# Fitting an antibody Fv to a PqqD family protein

The antibody covered a surface of an Actinomycetes PqqD family protein where a strand runs beside a group of helices. The strand offered backbone hydrogen bonds and aromatic side chains, while the helices presented a leucine-rich patch bordered by charged and polar residues.

Target: MTMPYKLGQQFKFTQTEGGGVLLDLTKGEYWQLNELGALLVDRLSGGGLPRDVVEELAAAYPDSADRVDGDVRRLLDQLMGIGAIDHE

Starting Fv: VH: EVQLVQSGAEVKKPGDSLKISCKGSGYSSDDLSIGWVRQKPGKGLEWMGIILDIGSMIRYSPSSLGQVSISVDKSISTAYLQWSSLKASDTAMYYCARYGSDRYGFLIPYYIEYWGQGTLVTVSS VL: QSVLTQPPSVSAAPGQKVTISCSGSNSIIGGNFVSWYQQLPETAPKLLIYENNQRPSGIPDRFSGSKSGTSATLGITGLQTGDEADYYCGTWDISRNRGVFGTGTKVTVL

In silico complex, binder last:
């Protein structure tokens, strides 16, 4: 949660209305992100720390604040697992 | 109230073409992510594919790829499943499925929130 | 090959508890949400459990879900004759970007 990430070199992130798309240019595979996932990837790509994103999301969605840390950790693991993000 | 209403049962012969439909109502037209699930007689559920709202992106299971086509007409909130040449092994109940949007999740889709009533397709000579 | 394995059948008397397992590889259960669907005889499936352990509105709390490691479990307490149905687990396999269903479990009320 306290170290920076970078987008994998083979991936392209595109924001869309209400979300985003991750494209693996090597495999031609793609994944859709909802609005919260697109925000996370955008912030990480800009050098933001996961903890700061958790705080931002928890403040923006107080009714869901108790789930945000767990959801961000789960998505980070998934993004690492498909190679979409790496540690800097 | 969300509803998915499918076209009626079909009796066909091997080699026939077929297009079945799934009309949705009770939700925003911009939230249309429709999947298809088949159930062969006496068997379990088998995921076939999905059309995702963003960019009309389509994913197929390995067994469905090249065998069927999934499409949507957003102007009438209707999804389609289409065969160019049916086989006897295509005999099954076909369900359309609307995936839930999880406001707390970051990847779409996660689970099937609503199911159509099913369309029975029978293919026999 | 993505496979979610369930026992073919379970049975118990009314009022008792049954559990249904859903086993898979780490790549399809470990990091993924599990959902459960109930299919009553001659009907379409309906959502019973989502996000491993969440109940949609209208599902009584005698239905419960859990996940640990590469296994997910559906629990039904206070078994009723109306619970006699087929039950399927499901996941979205994120790395392969597609849906997967379990092999299905028939619950019989004795």
């Amino acid at each position: 949660m306290t170290m920076p990430y970078k987008l994998g070199q083979q991936f392209k992130f595109t924001q869309t209305e209400g979300g985003g798309v991750l494209l693996d240019l090597t495999k031609g595979e793609y994944w859709q992100l909802n609005e919260l996932g697109a925000l996370l990837v955008d912030r990480l790509s800009g050098g933001g720390l996961p903890r700061d994103v958790v705080e931002e999301l928890a403040a923006a969605y107080p009714d869901s604040a108790d789930r945000v840390d767990g959801d961000v950790r789960r998505l980070l693991d998934q993004l690492m697992g498909i190679g979409a993000i790496d540690h800097e | 109230e969300v509803q998915l209403v499918q076209s009626g049962a079909e009796v066909k012969k091997p080699g026939d073409s077929l297009k079945i439909s799934c009309k949705g109502s009770g939700y925003s037209s911009d939230d249309l992510s429709i999947g298809w699930v088949r159930q062969k007689p006496g068997k379990g559920l088998e995921w076939m594919g999905i059309i995702l709202d963003i960019g009309s992106m389509i994913r197929y299971s390995p067994s469905s790829l090249g065998q069927v086509s999934i499409s949507v007409d957003k102007s009438i909130s209707t999804a389609y499943l289409q065969w160019s040449s049916l086989k006897a092994s295509d005999t099954a109940m076909y369900y359309c499925a609307r995936y839930g949007s999880d406001r707390y999740g970051f990847l779409i889709p996660y689970y099937i929130e609503y199911w159509g009533q099913g369309t029975l397709v029978t293919v026999s000579s | 090959q993505s496979v979610l394995t369930q026992p073919p059948s379970v049975s118990a008397a009314p009022g008792q508890k049954v559990t249904i397992s859903c086993s898979g590889s780490n790549s399809i259960i470990g990091g993924n949400f599990v959902s459960w669907y109930q299919q009553l005889p001659e009907t379409a499936p309906k959502l019973l459990i989502y996000e491993n352990n969440q109940r949609p509105s209208g599902i009584p709390d005698r239905f419960s879900g859990s996940k640990s490691g590469t296994s997910a479990t559906l629990g039904i307490t206070g078994l009723q004759t109306g619970d006699e149905a087929d039950y399927y687990c499901g996941t979205w396999d994120i790395s392969r970007n597609r849906g997967v269903f379990g092999t299905g479990t028939k619950v019989t009320v004795l």

Numbering is sequential along each chain, and residues labelled heavy-chain or light-chain belong to the antibody. Initially, CDR-H2 and CDR-L3 met the target strand at E29 to Q32. CDR-H3 reached from target Q32 and N34 onto the helices, and CDR-L1 lay against target R74 and Q78. All structures and binding effects here were computed, not measured. Each mutant was compared with its parent, the best design up to that point.

## Mutant 1

Heavy-chain Y104R/light-chain I94V was predicted to bind far worse. The tyrosine had hydrogen-bonded to target S64 and lain against R67 and D71, while the isoleucine had touched target Q78 and bonded through its backbone to W31. The mutant could not be placed reliably, leaving the cause unclear, and the parent was kept.

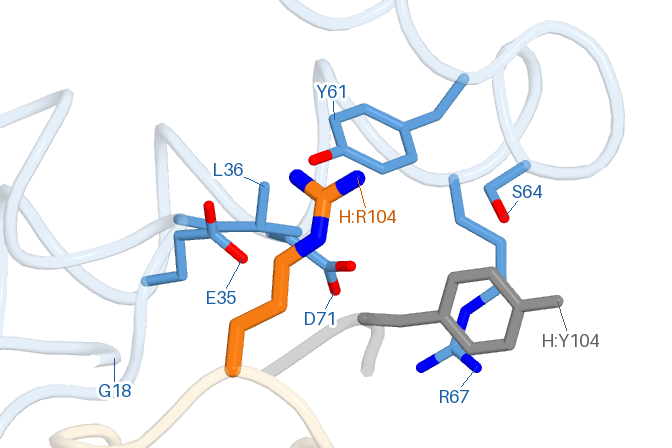
Heavy-chain Y104R laid onto the parent's pose, with the old side chain gray, the new one orange, and target residues including S64, R67 and D71 blue. Each close-up shows one of several predicted models, with close polar atoms joined by dashes; the text goes by what most predictions agree on, which may be fewer bonds.

## Mutant 2

Heavy-chain Y104R/G105S was expected to reduce affinity sharply and was dropped. The tyrosine was again removed, this time with a glycine that had only grazed target N34 and R74. No dependable complex emerged. Serine may have restricted the loop, or arginine may have sat poorly near the positively charged target R67.

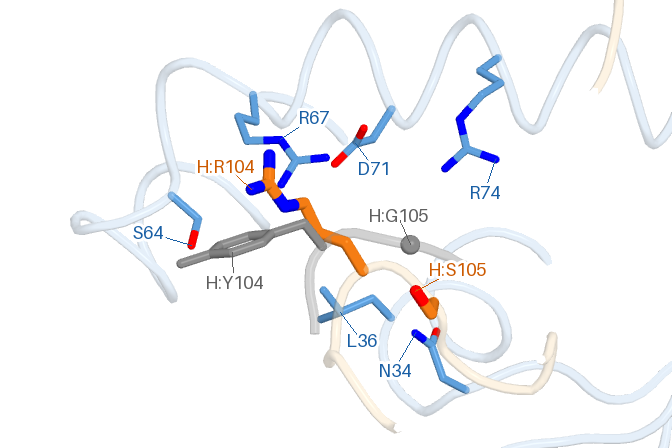
Heavy-chain Y104R/G105S superimposed on the parent's pose near target N34, S64, R67 and R74.

## Mutant 3

Heavy-chain Y104R/F106Y was predicted to be very harmful, so the starting design remained the parent. The phenylalanine had nestled among target L36, G37, D71, V72 and L75, but the new contacts could not be established. Y104R was the common suspect in this starting background, although it had always come with another mutation.

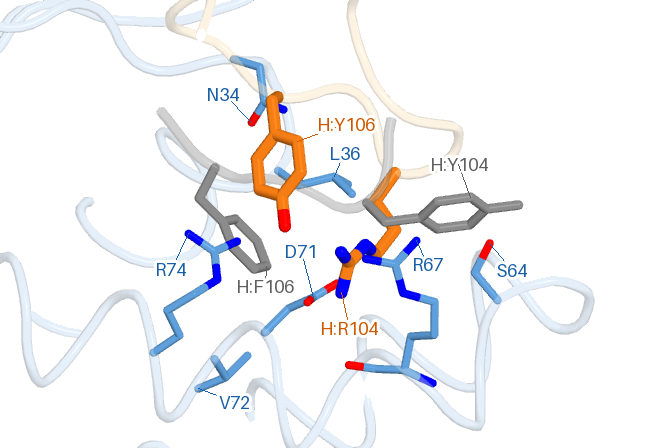
Heavy-chain Y104R/F106Y overlaid on the parent's pose beside target L36, R67, D71 and V72.

## Mutant 4

Heavy-chain F106Y/P109E was predicted to bind better and became the parent. Tyrosine kept the backbone hydrogen bond to target N34 and most of the old packing, touching L57 instead of V72. Glutamate brushed target Q78, where proline had made no lasting contact. Heavy-chain L107 gained packing against target W31, while heavy-chain I58 and D102 lost backbone hydrogen bonds. The longer aromatic side chain or a loop freed from proline could have improved the fit.

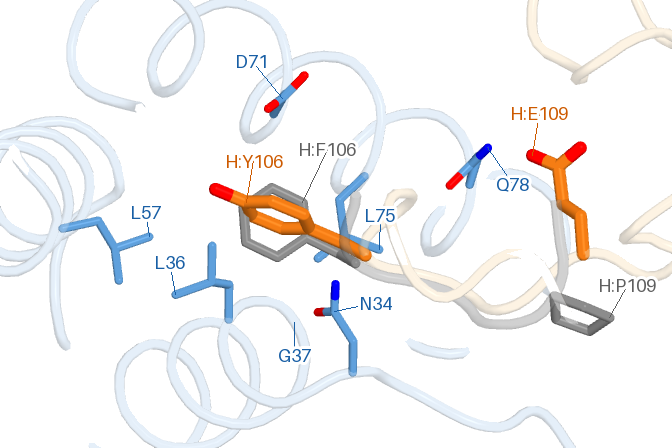
Heavy-chain F106Y/P109E with target N34, L36, L57, L75 and Q78.

## Mutant 5

Heavy-chain I54L/G105A was expected to enhance affinity greatly, and both mutations were carried forward. Leucine gave up the isoleucine's packing against target Y30, and alanine simply preserved a backbone hydrogen bond to target N34. The gains lay elsewhere: heavy-chain E109 formed a salt bridge with target R74 and a hydrogen bond to Q78, and light-chain F33 met target R74. Alanine, being less flexible than glycine, may have steadied CDR-H3, but its effect was not isolated.

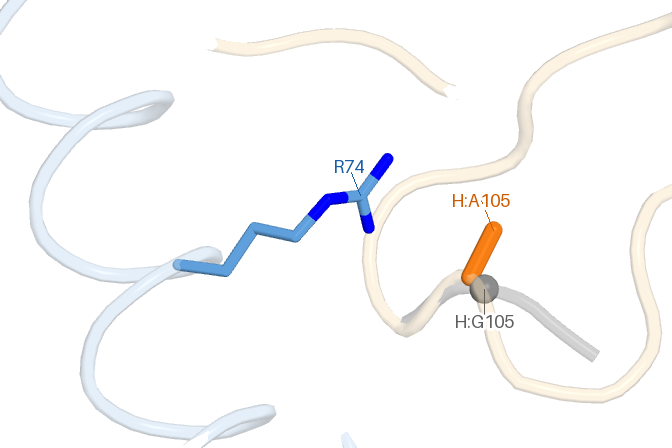
Heavy-chain G105A shown with target R74.

## Mutant 6

Light-chain G31R/N32D was predicted to be harmful and was set aside. Arginine exchanged the glycine's backbone hydrogen bond to target Q78 for bonds to R74 and D77, and lay against D77 and Q78. Aspartate bonded to target Q78, which the asparagine had only skimmed. These added contacts did not explain the decline.

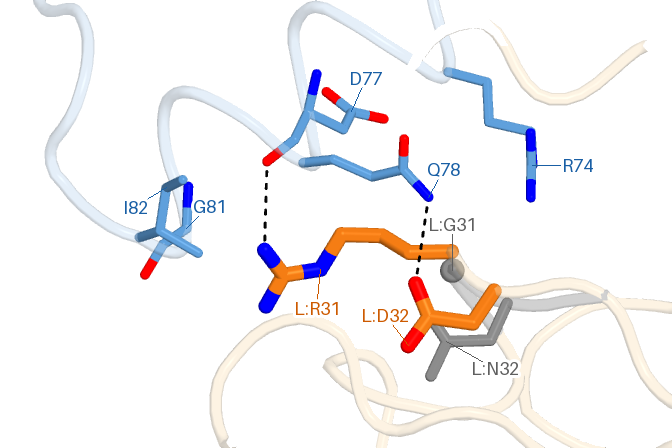
Light-chain G31R/N32D beside target R74, D77 and Q78.

## Mutant 7

Heavy-chain Y104R/light-chain G31N was predicted to be helpful, giving a new parent. Asparagine retained the backbone hydrogen bond to target Q78 and added packing against R74. Arginine merely grazed target N34, replacing a tyrosine that by now rested only on R67. Heavy-chain L107 regained target L75 and light-chain I94 regained target Q78, although heavy-chain E109 and light-chain F33 lost their recently gained contacts. Y104R was thus acceptable in this combination, perhaps because the tyrosine had less to contribute than at the start.

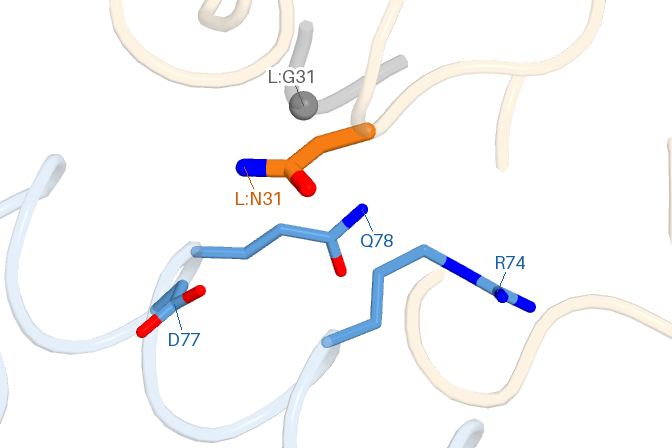
Light-chain G31N next to target R74, D77 and Q78.

## Mutant 8

Reduced affinity was expected for heavy-chain Y106L/light-chain S95G, and the parent stood. Leucine held the backbone bond to target N34 and most of the tyrosine's packing but did not reach L57. Glycine loosened the serine's contact with target I82. Either smaller residue could have left the interface less well filled.

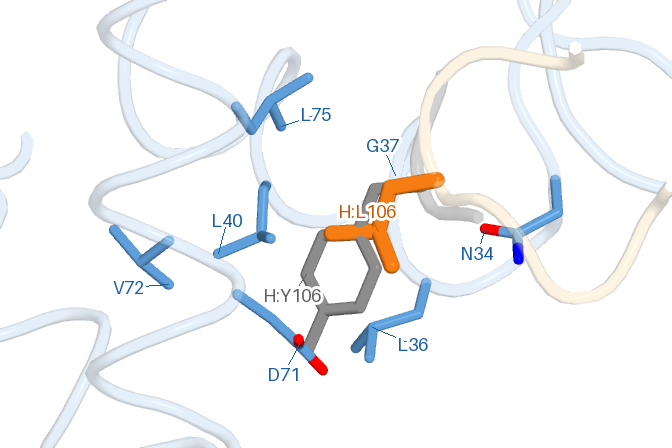
Heavy-chain Y106L among target N34, L36, G37, D71 and L75.

## Mutant 9

Heavy-chain I108T/Y110P was predicted to bind worse and was not kept. Threonine preserved the backbone pairing with target Q32 and added a hydrogen bond there, but lost the isoleucine's packing against L33 and N34. Proline removed the tyrosine's hydrogen bond to target Q32. Renewed bonds from heavy-chain E109 to target R74 and Q78 apparently did not compensate.

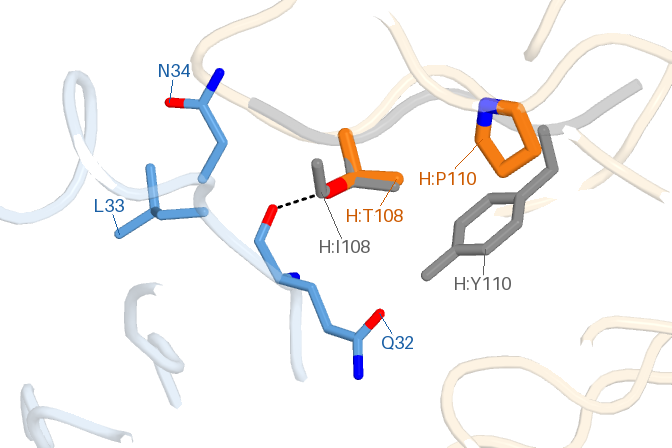
Heavy-chain I108T/Y110P alongside target Q32, L33 and N34.

## Mutant 10

Heavy-chain Y106I/light-chain N97S was expected to reduce affinity severely and was discarded. Isoleucine kept the bond to target N34 and added one to D71, but reached neither L57 nor L75. Serine gave up the asparagine's hydrogen bonds to target E29 and Y30 and its packing against W31. The grip on both the helices and the strand probably suffered.

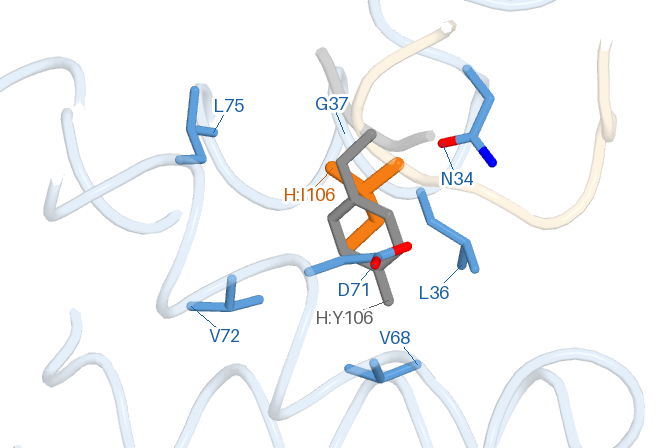
Heavy-chain Y106I with target N34, L36, D71 and L75.

## Mutant 11

Far worse binding was predicted for heavy-chain A105P/Y110R, leaving the parent unchanged. Alanine had bonded through its backbone to target N34, and tyrosine had bonded to target Q32. The mutant's placement was uncertain. Proline lacks an amide hydrogen and constrains the backbone, so it may have disrupted the loop, though arginine could also have contributed.

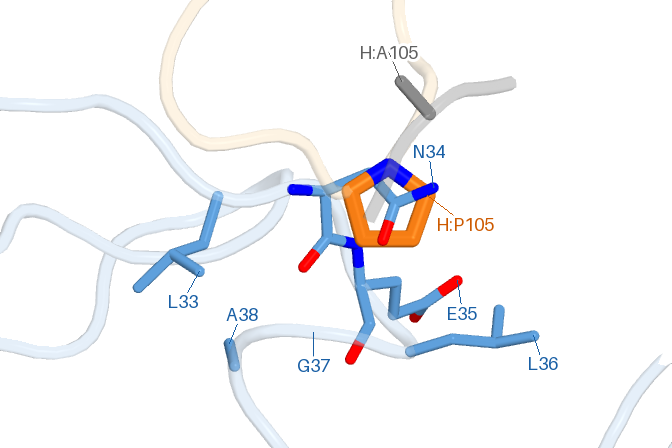
Heavy-chain A105P laid onto the parent's pose near target L33, N34, E35 and L36.

## Mutant 12

Heavy-chain L52I/R59G was predicted to be harmful and was not adopted. Position 52 made only glancing contact with either side chain. Glycine removed the arginine's salt bridge and packing with target E29, and heavy-chain Y106 slipped away from target L57. Losing the charge pair seemed the likelier cause.

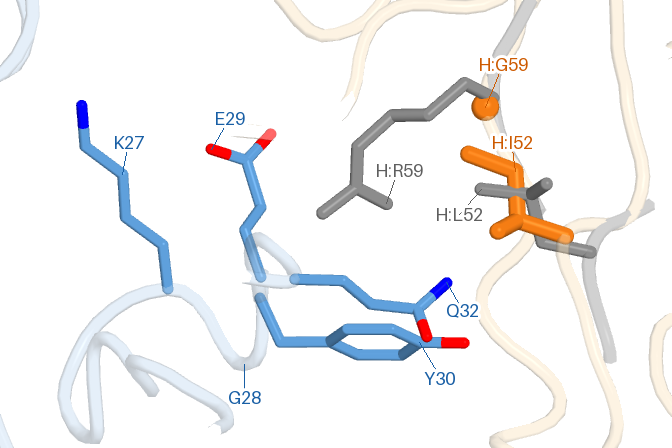
Heavy-chain L52I/R59G beside target E29, Y30 and Q32.

## Mutant 13

Heavy-chain R104A/Y110G was predicted to bind much worse, and the parent was retained. The arginine had scarcely met target N34, whereas the tyrosine had hydrogen-bonded to Q32. No trustworthy pose was available to explain the result. Replacing two large side chains with very small ones may have left CDR-H3 poorly supported.

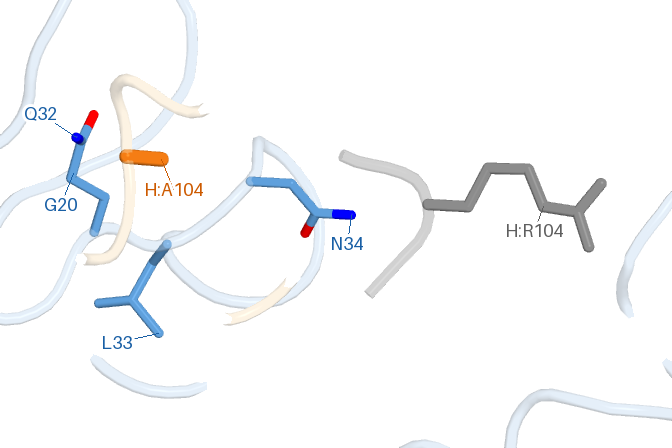
Heavy-chain R104A superimposed on the parent's pose with target G20, Q32, L33 and N34.

## Mutant 14

Heavy-chain M57E/I108M was expected to reduce affinity and was dropped. Glutamate hydrogen-bonded to target Y30 but lost the packing against E29, and heavy-chain R59 lost its salt bridge to that same residue, suggesting that the added acid disturbed the charge pair. Methionine at 108 kept the backbone pairing with target Q32 but lost L33. Heavy-chain E109 again recovered its bonds without rescuing the mutant.

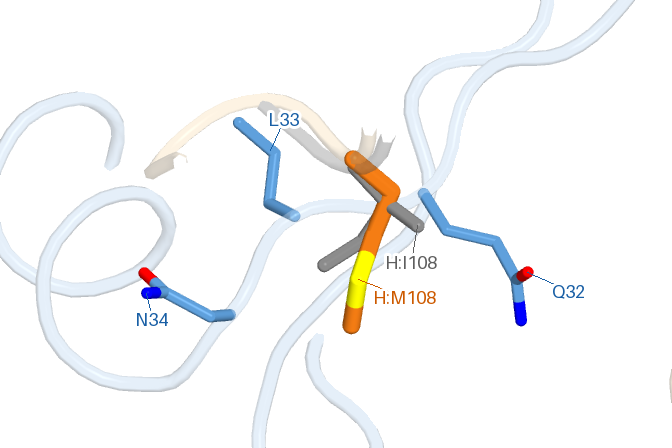
Heavy-chain I108M next to target Q32, L33 and N34.

## Mutant 15

Heavy-chain E109D/light-chain S95K was predicted to be harmless but offered no advantage, so the parent stayed. The shorter aspartate lost a faint contact with target Q78. Lysine replaced the serine's packing against target I82 with light touches on W31, G81 and I82. Neither original contact appeared essential.

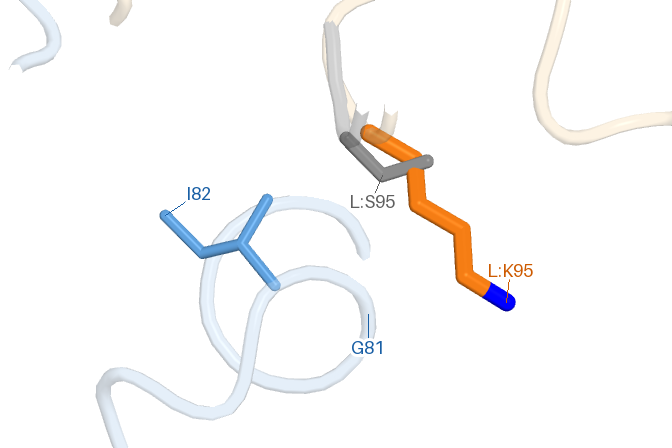
Light-chain S95K near target G81 and I82.

## Mutant 16

Heavy-chain Y106W/L107N was predicted to be highly harmful and was rejected. The tyrosine had fitted among target L36, L57 and L75, and the leucine against target W31, L33, L75 and L79. The mutant could not be positioned with confidence. Tryptophan may have been too bulky, and polar asparagine was probably a poor match for that hydrophobic surface.

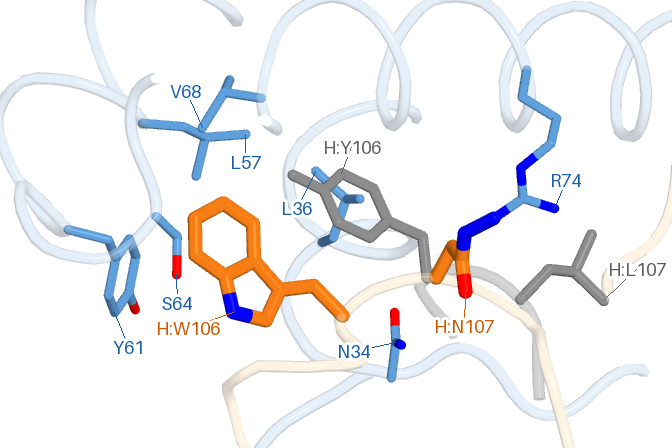
Heavy-chain Y106W/L107N overlaid on the parent's pose among target N34, L36, L57 and V68.

## The resulting design

Mutant 7 was the best design overall and was predicted to bind far better than the start, with a confidently modelled interface. It carried heavy-chain I54L/Y104R/G105A/F106Y/P109E and light-chain G31N.

Final Fv: VH: EVQLVQSGAEVKKPGDSLKISCKGSGYSSDDLSIGWVRQKPGKGLEWMGIILDLGSMIRYSPSSLGQVSISVDKSISTAYLQWSSLKASDTAMYYCARYGSDRRAYLIEYYIEYWGQGTLVTVSS VL: QSVLTQPPSVSAAPGQKVTISCSGSNSIIGNNFVSWYQQLPETAPKLLIYENNQRPSGIPDRFSGSKSGTSATLGITGLQTGDEADYYCGTWDISRNRGVFGTGTKVTVL

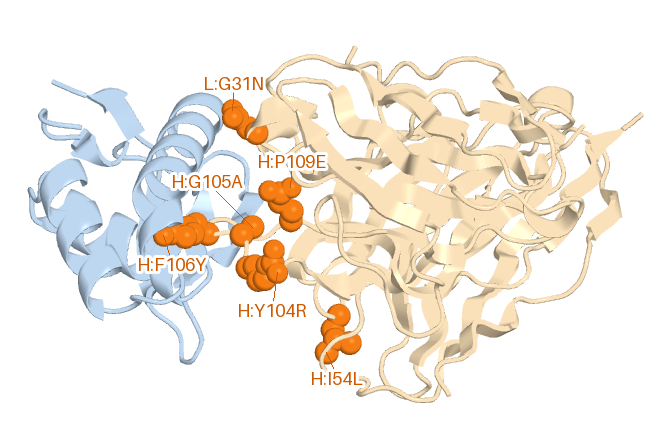
The whole final complex, with the target pale blue, the antibody pale orange and the side chains that differ from the start as orange spheres.

## What this target wants from a binder

The predictions favored a CDR-H3 that paired its backbone with target Q32 and N34 while covering the neighboring hydrophobic surface. Heavy-chain positions 106 to 108 formed this core, with tyrosine reaching target L57, leucine covering W31, L33, L75 and L79, and isoleucine lying along Q32 to N34. Alanine at heavy-chain 105 accompanied the largest predicted gain. Because mutations came in pairs, these individual preferences remain inferences.

Around the core, the favored design met target E29 with positively charged heavy-chain R59 and uncharged heavy-chain M57. Light-chain N97 and heavy-chain Y110 supplied hydrogen bonds to the strand, and light-chain N31 rested on the helix at target R74 and Q78. Heavy-chain 109 and light-chain 95 tolerated some change, while the fate of arginine at heavy-chain 104 varied with the surrounding sequence.

The predictions disfavored mutants with aliphatic residues at heavy-chain 106, polar residues at 107 or 108, proline at 105, an acid at 57, or any tested replacement of heavy-chain R59, heavy-chain Y110 or light-chain N97. Extra polar contacts at the rim did not make up for lost packing in the core.